# Exploring a minibinder's interface with a BMERB domain-containing protein

The target, a BMERB domain-containing protein from Euteleosteomorpha: MRTLARRAKTSEMQRFHKAQSIQRRLEEIEVTYKELEDKGVVLEQVLRGEEDSCGSPAMIDQWVHLVHQKNALVSEESDLMVASRQLELEDKQSTLEMELRQYELDDSEKTVEQQAEEERVLQDMLEVVDMRNSLVAFLDENRLQEMESDEQQATSLLEVKRDPTASAGAQVYWASRHGS

The starting 64-residue minibinder: PPRRKDRSFRLFFPLRFLFRQIVDGLLDNNKPFLERNPDAFFHFMDAIRSLLSQFRRFIRWRRR

Computed backbone of the complex, before any changes:
């Protein structure tokens, strides 16, 4: 019964499919971003060609919407890059675990050279695990920083409110924008 | 001093989150002003395009 090898193979296939899904989405983002850029070039040319006006409010709304769409794609792209990094580290750890299992199967015949190689593989695995833990900790810290950033944004808005001449309009706009 | 990986995390992760909010905020906060000021609007368009392009290059650099 090779239950551990079968589960490792199943996990490898799952990571492979997830990596393919990430790559497909990154490619879709690239295509969509290019389309939005092309639309943006055309729209910007029209806006600049209306020399005696800022453009119609509707056309400015279109441009703002295009930038929001591009910004959302960039945000998704960065999230996918983090997910891709996690999969790479998972693959490295899985490979190193299989190498270590090879030495377990040869336990009764290990030479000094095989023990040294096993130690090197163990050191590499500890490094990969440390990198994975660091990435998980960064994600947890980012979640906590997200909470702190929301508080800091509120504090910054309150600080801007304490100096009303510099920022009264901006603060009202921000509060209206965020569903106050 | 922290490891070099800690410095990369300290830059990339908060900047990634903050960038989305800054760009969306700049668009929404300045829209009424830009509607009245065509020269400012054209400079703003160039600046936003540059900012998005630079951040995308930063993301891709981090991948490599």
């Amino acid at each position: 019964m090779r239950t551990l090898a079968r589960r490792a193979k199943t996990s490898e296939m799952q990571r492979f499919h997830k990596a393919q899904s990430i790559q497909r989405r990154l490619e879709e983002i690239e295509v969509t971003y290019k389309e939005l850029e092309d639309k943006g070039v055309v729209l910007e040319q029209v806006l600049r060609g209306e020399e005696d006006s800022c453009g119609s409010p509707a056309m400015i709304d279109q441009w703002v919407h295009l930038v929001h769409q591009k910004n959302a794609l960039v945000s998704e792209e960065s999230d996918l890059m983090v997910a891709s990094r996690q999969l790479e580290l998972e693959d490295k750890q899985s490979t190193l675990e299989m190498e270590l299992r090879q030495y377990e199967l040869d336990d009764s015949e290990k030479t000094v050279e095989q023990q040294a190689e096993e130690e090197r593989v163990l050191q590499d695995m500890l490094e990969v695990v440390d990198m994975r833990n660091s990435l998980v900790a960064f994600l947890d810290e980012n979640r906590l920083q997200e909470m702190e950033s929301d508080e800091q944004q509120a504090t910054s808005l309150l600080e801007v409110k304490r100096d009303p001449t510099a920022s009264a309009g901006a603060q009202v706009y921000w509060a209206s924008r965020h569903g106050s | 001093p922290p490891r070099r990986k800690d410095r990369s995390f300290r830059l990339f992760f908060p900047l990634r989150f903050l960038f989305r909010q800054i760009v969306d905020g700049l668009l929404d906060n300045n829209k009424p002003f830009l509607e009245r000021n065509p020269d400012a609007f054209f400079h703003f368009m160039d600046a936003i395009r540059s900012l998005l392009s630079q951040f995308r290059r930063f993301i891709r650099w981090r991948r490599r």

The site is largely helical. The binder's two helices cover nonpolar target residues, including Trp63, Val67, Val74, Met81 and Phe138, and meet polar ones such as Glu30, His68, Asn71 and Glu77.

All structures and binding effects here are computed, not measured. Each mutant is built from, and compared with, the best design so far, called the parent sequence.

## p.Pro14Thr and p.Asp28Ser

With these replacements, the modelled interface is essentially unchanged. Binder Pro14 only grazes the target, so Thr14 has little to lose. Ser28 gives up a hydrogen bond to target His68, perhaps offset by a new salt bridge between binder Arg20 and target Glu146. The parent sequence stays.

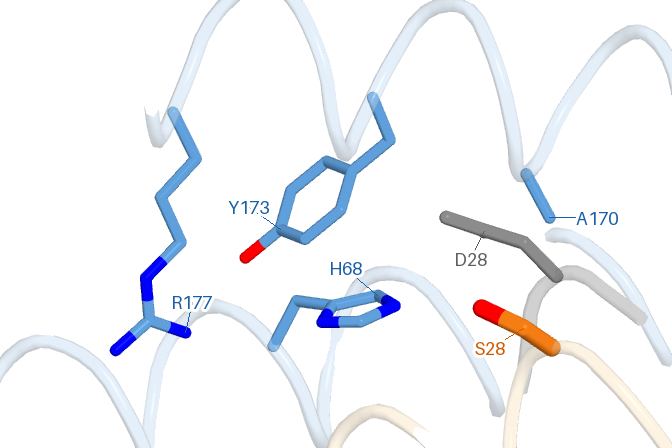
The p.Asp28Ser site, with the old side chain gray, the new one orange, and target His68, Ala170, Tyr173 and Arg177 blue. Each close-up shows one of several predicted models, with close polar atoms joined by dashes; the discussion ignores those that don't recur across predictions.

## p.Val23Ile, p.Asp24Asn and p.Phe44Tyr

The modelled interface deteriorates in this mutant, which is dropped. Binder Ile23 still meets target Asn71, but Asn24 loses aspartate's hydrogen bonds to target His68 and Asn71, and Tyr44 hardly reaches target Trp63. Even conservative replacements can apparently disturb a close fit.

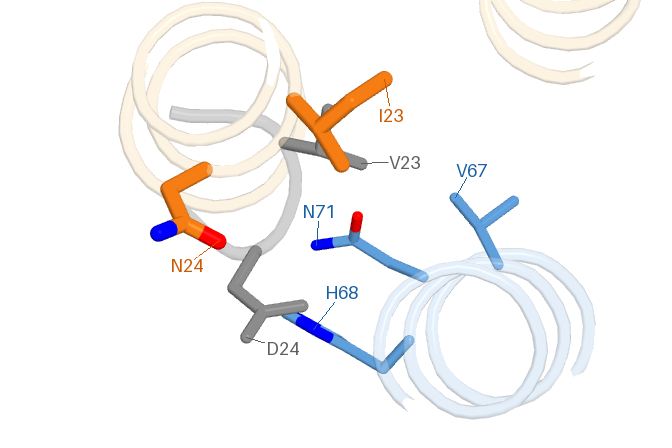
Replacements p.Asp24Asn and p.Val23Ile beside target Val67, His68 and Asn71.

## p.Asp6Gln, p.Asp28Ser and p.Ile59Phe

Together, these make the modelled interface deteriorate, and none is kept. Binder position 6 remains peripheral, while position 28 loses its hydrogen bond. Phe59 trades target Met81 for Val74, the binder shifts, and its Phe13 leaves target Val82 and Leu135. That lost nonpolar contact may contribute.

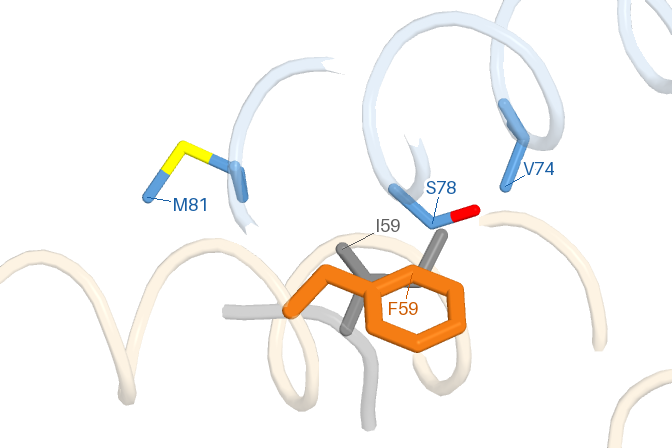
Replacement p.Ile59Phe with target Val74, Ser78 and Met81.

## p.Arg20Gln and p.Arg56Gln

This mutant's modelled interface deteriorates, so the parent sequence stands. Binder Arg20 has a backbone hydrogen bond with target Asn71, and Arg56 forms salt bridges with target Glu30 and Glu77. The shorter, neutral glutamines keep none of these bonds and the binder moves, suggesting that reach and charge matter.

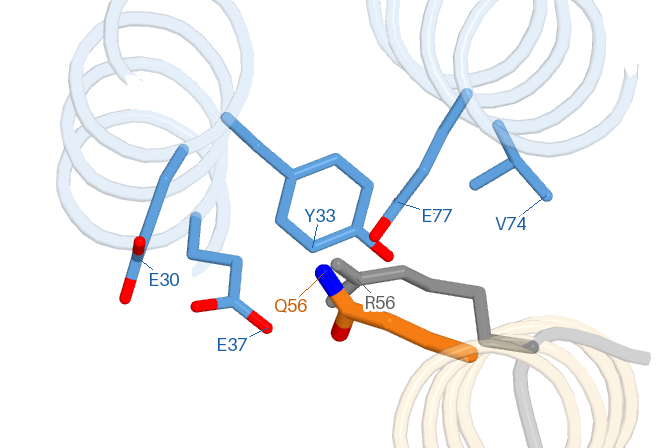
Target Glu30, Tyr33 and Glu77 around p.Arg56Gln.

## p.Phe12Tyr, p.Arg20Gln and p.Asn29Leu

The modelled interface deteriorates with this trio, which is discarded. Binder Tyr12 loses phenylalanine's contact with target Val82, a nonpolar partner that may suit a hydroxyl poorly. Gln20 touches target Asn71 without the hydrogen bond, and position 29 has no lasting contact either way.

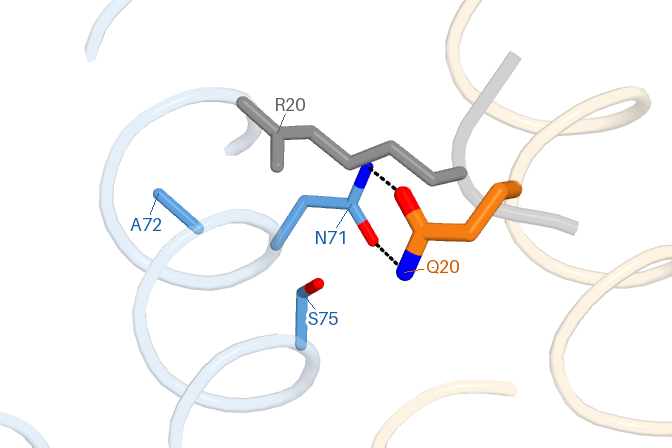
Replacement p.Arg20Gln beside target Asn71, Ala72 and Ser75.

## p.Asp28Leu and p.Glu35Ser

Under this pair the modelled interface deteriorates, and neither is retained. Binder Leu28 touches target Leu157 instead of bonding to His68. Ser35 removes a negative charge near target Asp61 but mostly loses contact with target Ile60, and the binder repositions. Relieving repulsion seems insufficient to cover the losses.

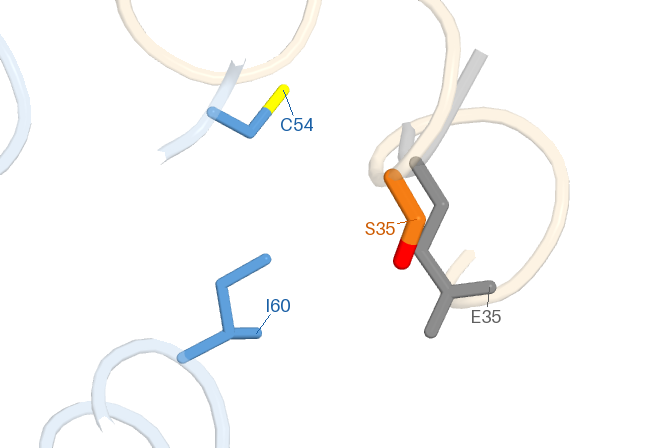
Replacement p.Glu35Ser near target Cys54 and Ile60, with the old binder overlaid on the new pose.

## p.Arg16Gln, p.Phe44Tyr and p.Arg56Ala

Here the modelled interface deteriorates sharply, and the mutant is set aside. Removing both arginines eliminates their salt bridges to target Asp79, Glu30 and Glu77, while binder Tyr44 leaves target Trp63. The binder shifts, and a hydrogen bond from its Gln16 to target Ser78 appears poor compensation.

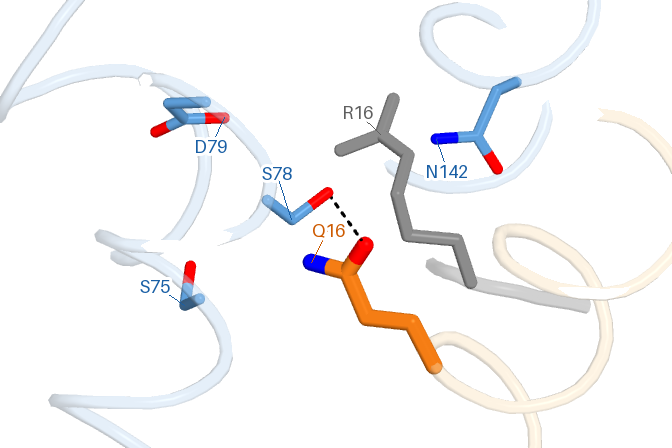
Target Ser75, Ser78, Asp79 and Asn142 around p.Arg16Gln.

## p.Asp6Asn and p.Leu34Gln

The modelled interface deteriorates after these replacements, leaving the parent sequence in place. Binder Asn6 gains contact with target Met131, and Gln34 with target Ile60. However, the binder settles differently, separating its Phe17 from target Glu146 and its Glu35 from target Ile60. The contacts alone do not clearly explain the result.

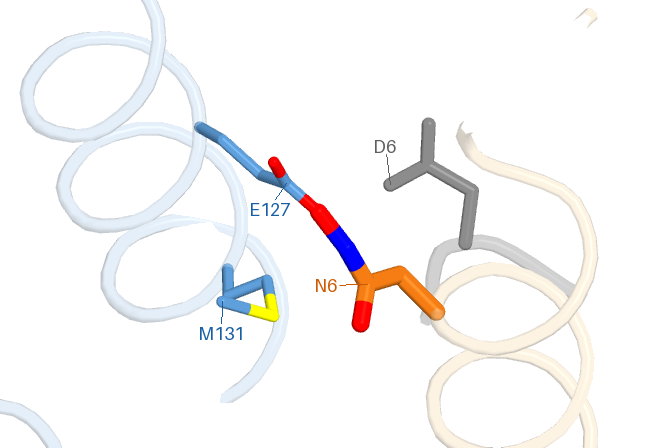
Replacement p.Asp6Asn near target Glu127 and Met131, with the old binder superimposed on the new pose.

## p.Ala47Asp and p.Arg62Val

With this pair, the modelled interface improves. Neither original residue engages the target consistently. Binder Asp47 now hydrogen-bonds to target Tyr173 and forms a salt bridge with target Arg177, while Val62 rests against target Met81. Both pairings are chemically complementary, so either could be responsible. This mutant becomes the parent sequence.

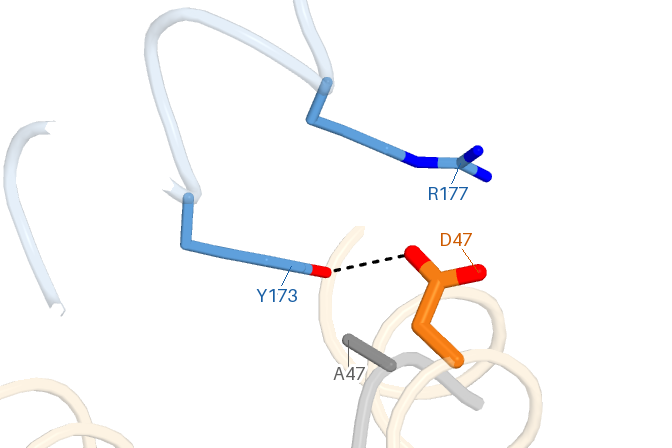
Replacement p.Ala47Asp with target Tyr173 and Arg177.

## p.Lys31Ala and p.His43Arg

Relative to the new parent sequence, the modelled interface deteriorates, so both replacements are dropped. Binder Ala31 cannot keep lysine's salt bridge to target Asp61. Arg43 loses histidine's hydrogen bond to target Arg177, possibly because the two positive side chains avoid each other.

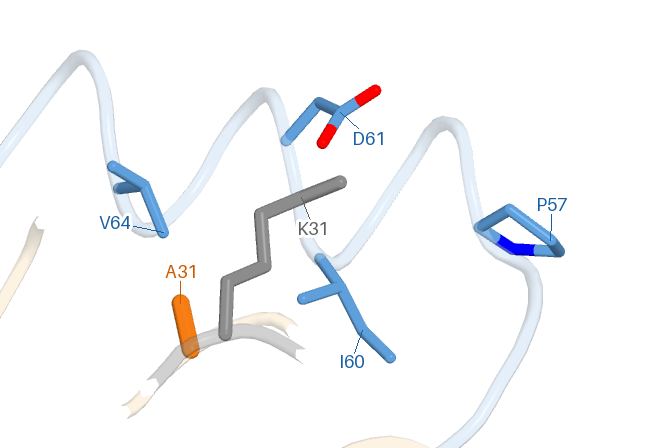
Target Pro57, Ile60, Asp61 and Val64 around p.Lys31Ala.

## p.Leu18His, p.Leu52Phe and p.Ile59Phe

The modelled interface holds level, and this mutant is not adopted. Binder position 18 stays out of contact. The larger Phe52 adds target Tyr33, Val67 and Val74 to its neighbours, and Phe59 also reaches that Val74. Binder Asp24 and Asp28 lose interactions with target His68, perhaps cancelling the gain.

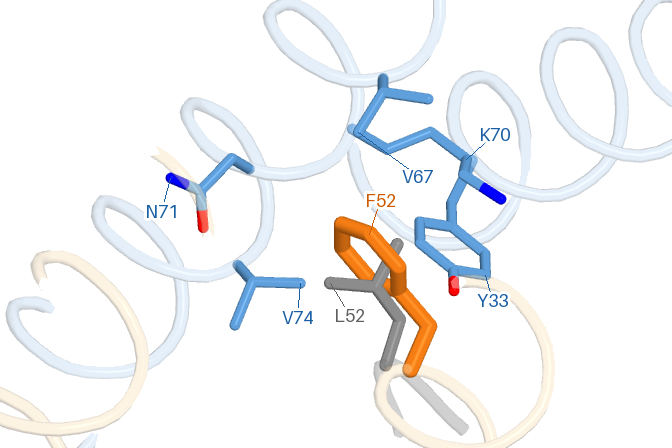
Replacement p.Leu52Phe among target Tyr33, Val67, Lys70, Asn71 and Val74.

## p.Phe42Thr, p.Phe44Asp and p.Arg49Tyr

In this combination the modelled interface deteriorates severely, and nothing carries forward. Binder Thr42 only skims target Arg48, and Asp44 abandons target Trp63 and Tyr173. Tyr49 exchanges a salt bridge with target Glu44 for hydrogen bonds to target Glu44 and Trp63. The binder moves, plausibly because it has lost aromatic support.

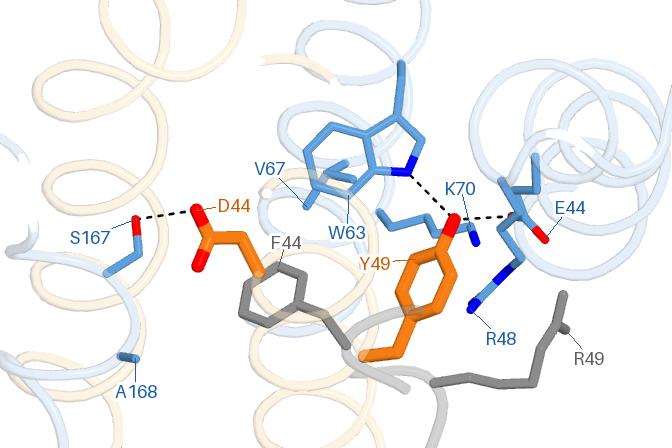
Replacements p.Arg49Tyr and p.Phe44Asp near target Glu44, Arg48 and Trp63.

## p.Phe13His, p.Phe17Arg and p.Gly25Val

These leave the modelled interface about as it was, and the parent sequence remains. Binder His13 keeps a ring against target Phe138, Arg17 hydrogen-bonds to target Asn142 while leaving Glu146, and Val25 finds no stable partner. This end of the site seems to tolerate polar side chains.

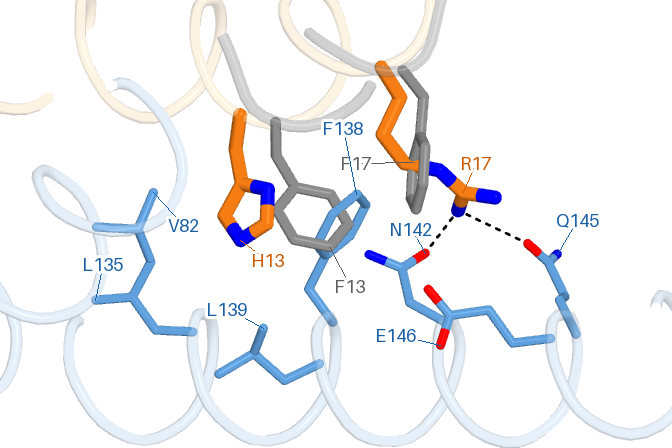
Replacements p.Phe13His and p.Phe17Arg with target Val82, Phe138, Asn142 and Glu146.

## p.Lys5Gln and p.Phe17Tyr

Little changes in the modelled interface, and neither replacement is kept. Binder Gln5 removes a positive charge near target Arg85, while Tyr17 retains target Glu146 but loses Asn142. The effects may be small or may cancel.

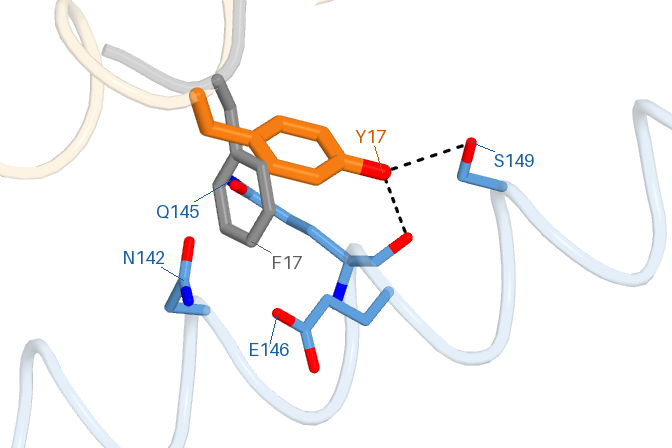
Target Asn142, Gln145, Glu146 and Ser149 around p.Phe17Tyr.

## p.Phe19Trp and p.Arg63Met

The modelled interface neither improves nor deteriorates appreciably, so the parent sequence stays. Binder Trp19 gains a hydrogen bond to target Asn71. Met63 gives up one to target Gln23 and lies against target Met81 and Val82. Binder Phe9 and Phe12 lose contacts on that patch, which may offset the additions.

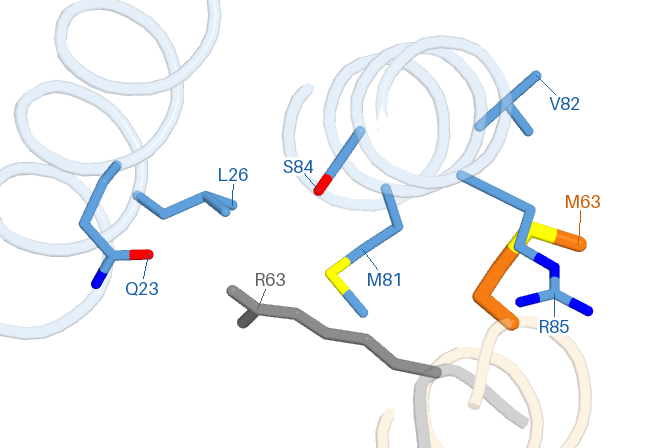
Replacement p.Arg63Met beside target Gln23, Met81, Val82 and Arg85.

## p.Arg16Lys, p.Phe17Arg and p.Arg63Met

The modelled interface improves, and all three replacements carry forward. Binder Lys16 preserves the salt bridge to target Asp79 and also nestles against it. Arg17 adds a hydrogen bond to target Gln145, suiting its polar surroundings, and Met63 spans target Met81, Val82 and Arg85. The latter two replacements also occur in mutants with no net gain, but their companions differ there, so Lys16 cannot take sole credit.

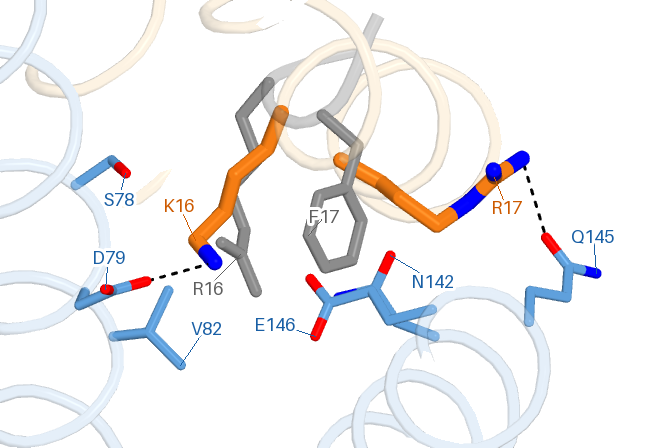
Replacements p.Arg16Lys and p.Phe17Arg with target Ser78, Asp79, Asn142, Gln145 and Glu146.

## The design with p.Arg16Lys, p.Phe17Arg, p.Ala47Asp, p.Arg62Val and p.Arg63Met

The best design overall improves on the start and has a confidently predicted interface: PPRRKDRSFRLFFPLKRLFRQIVDGLLDNNKPFLERNPDAFFHFMDDIRSLLSQFRRFIRWVMR

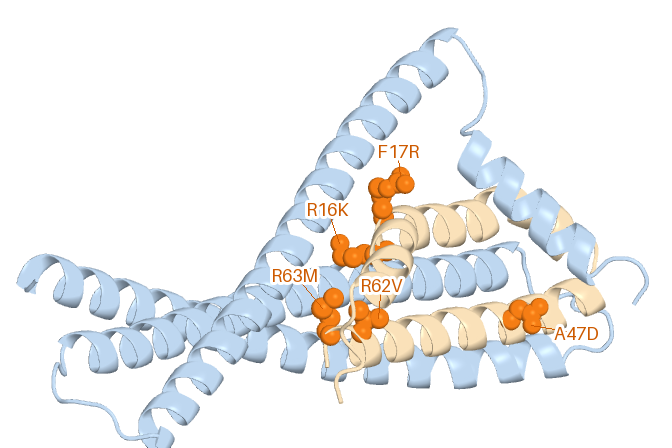
The final complex, with the target pale blue, the binder pale orange and side chains that differ from the start as orange spheres.

## What this target wants from a binder

The predictions favor a nonpolar core, with binder Phe41, Phe42, Phe44, Met45 and Ile48 covering the region around target Leu47, Trp63 and Val67, and binder Met63 meeting target Met81 and Val82.

Around it, they favor complementary charges: positive side chains at binder positions 16, 31, 49 and 56, and aspartate at 47 facing target Arg177. Binder Arg17, Arg20 and Asp24 supply hydrogen bonds.

Because replacements always come in groups, individual roles remain inferences. Still, the modelled interface deteriorates in every mutant that removes binder Arg20 or Arg56 or makes Phe44 more polar, and extra bulk at 52 and 59 brings no net gain. The predictions favor avoiding such changes and adding complementary contacts at the edges while preserving the core and its salt bridges.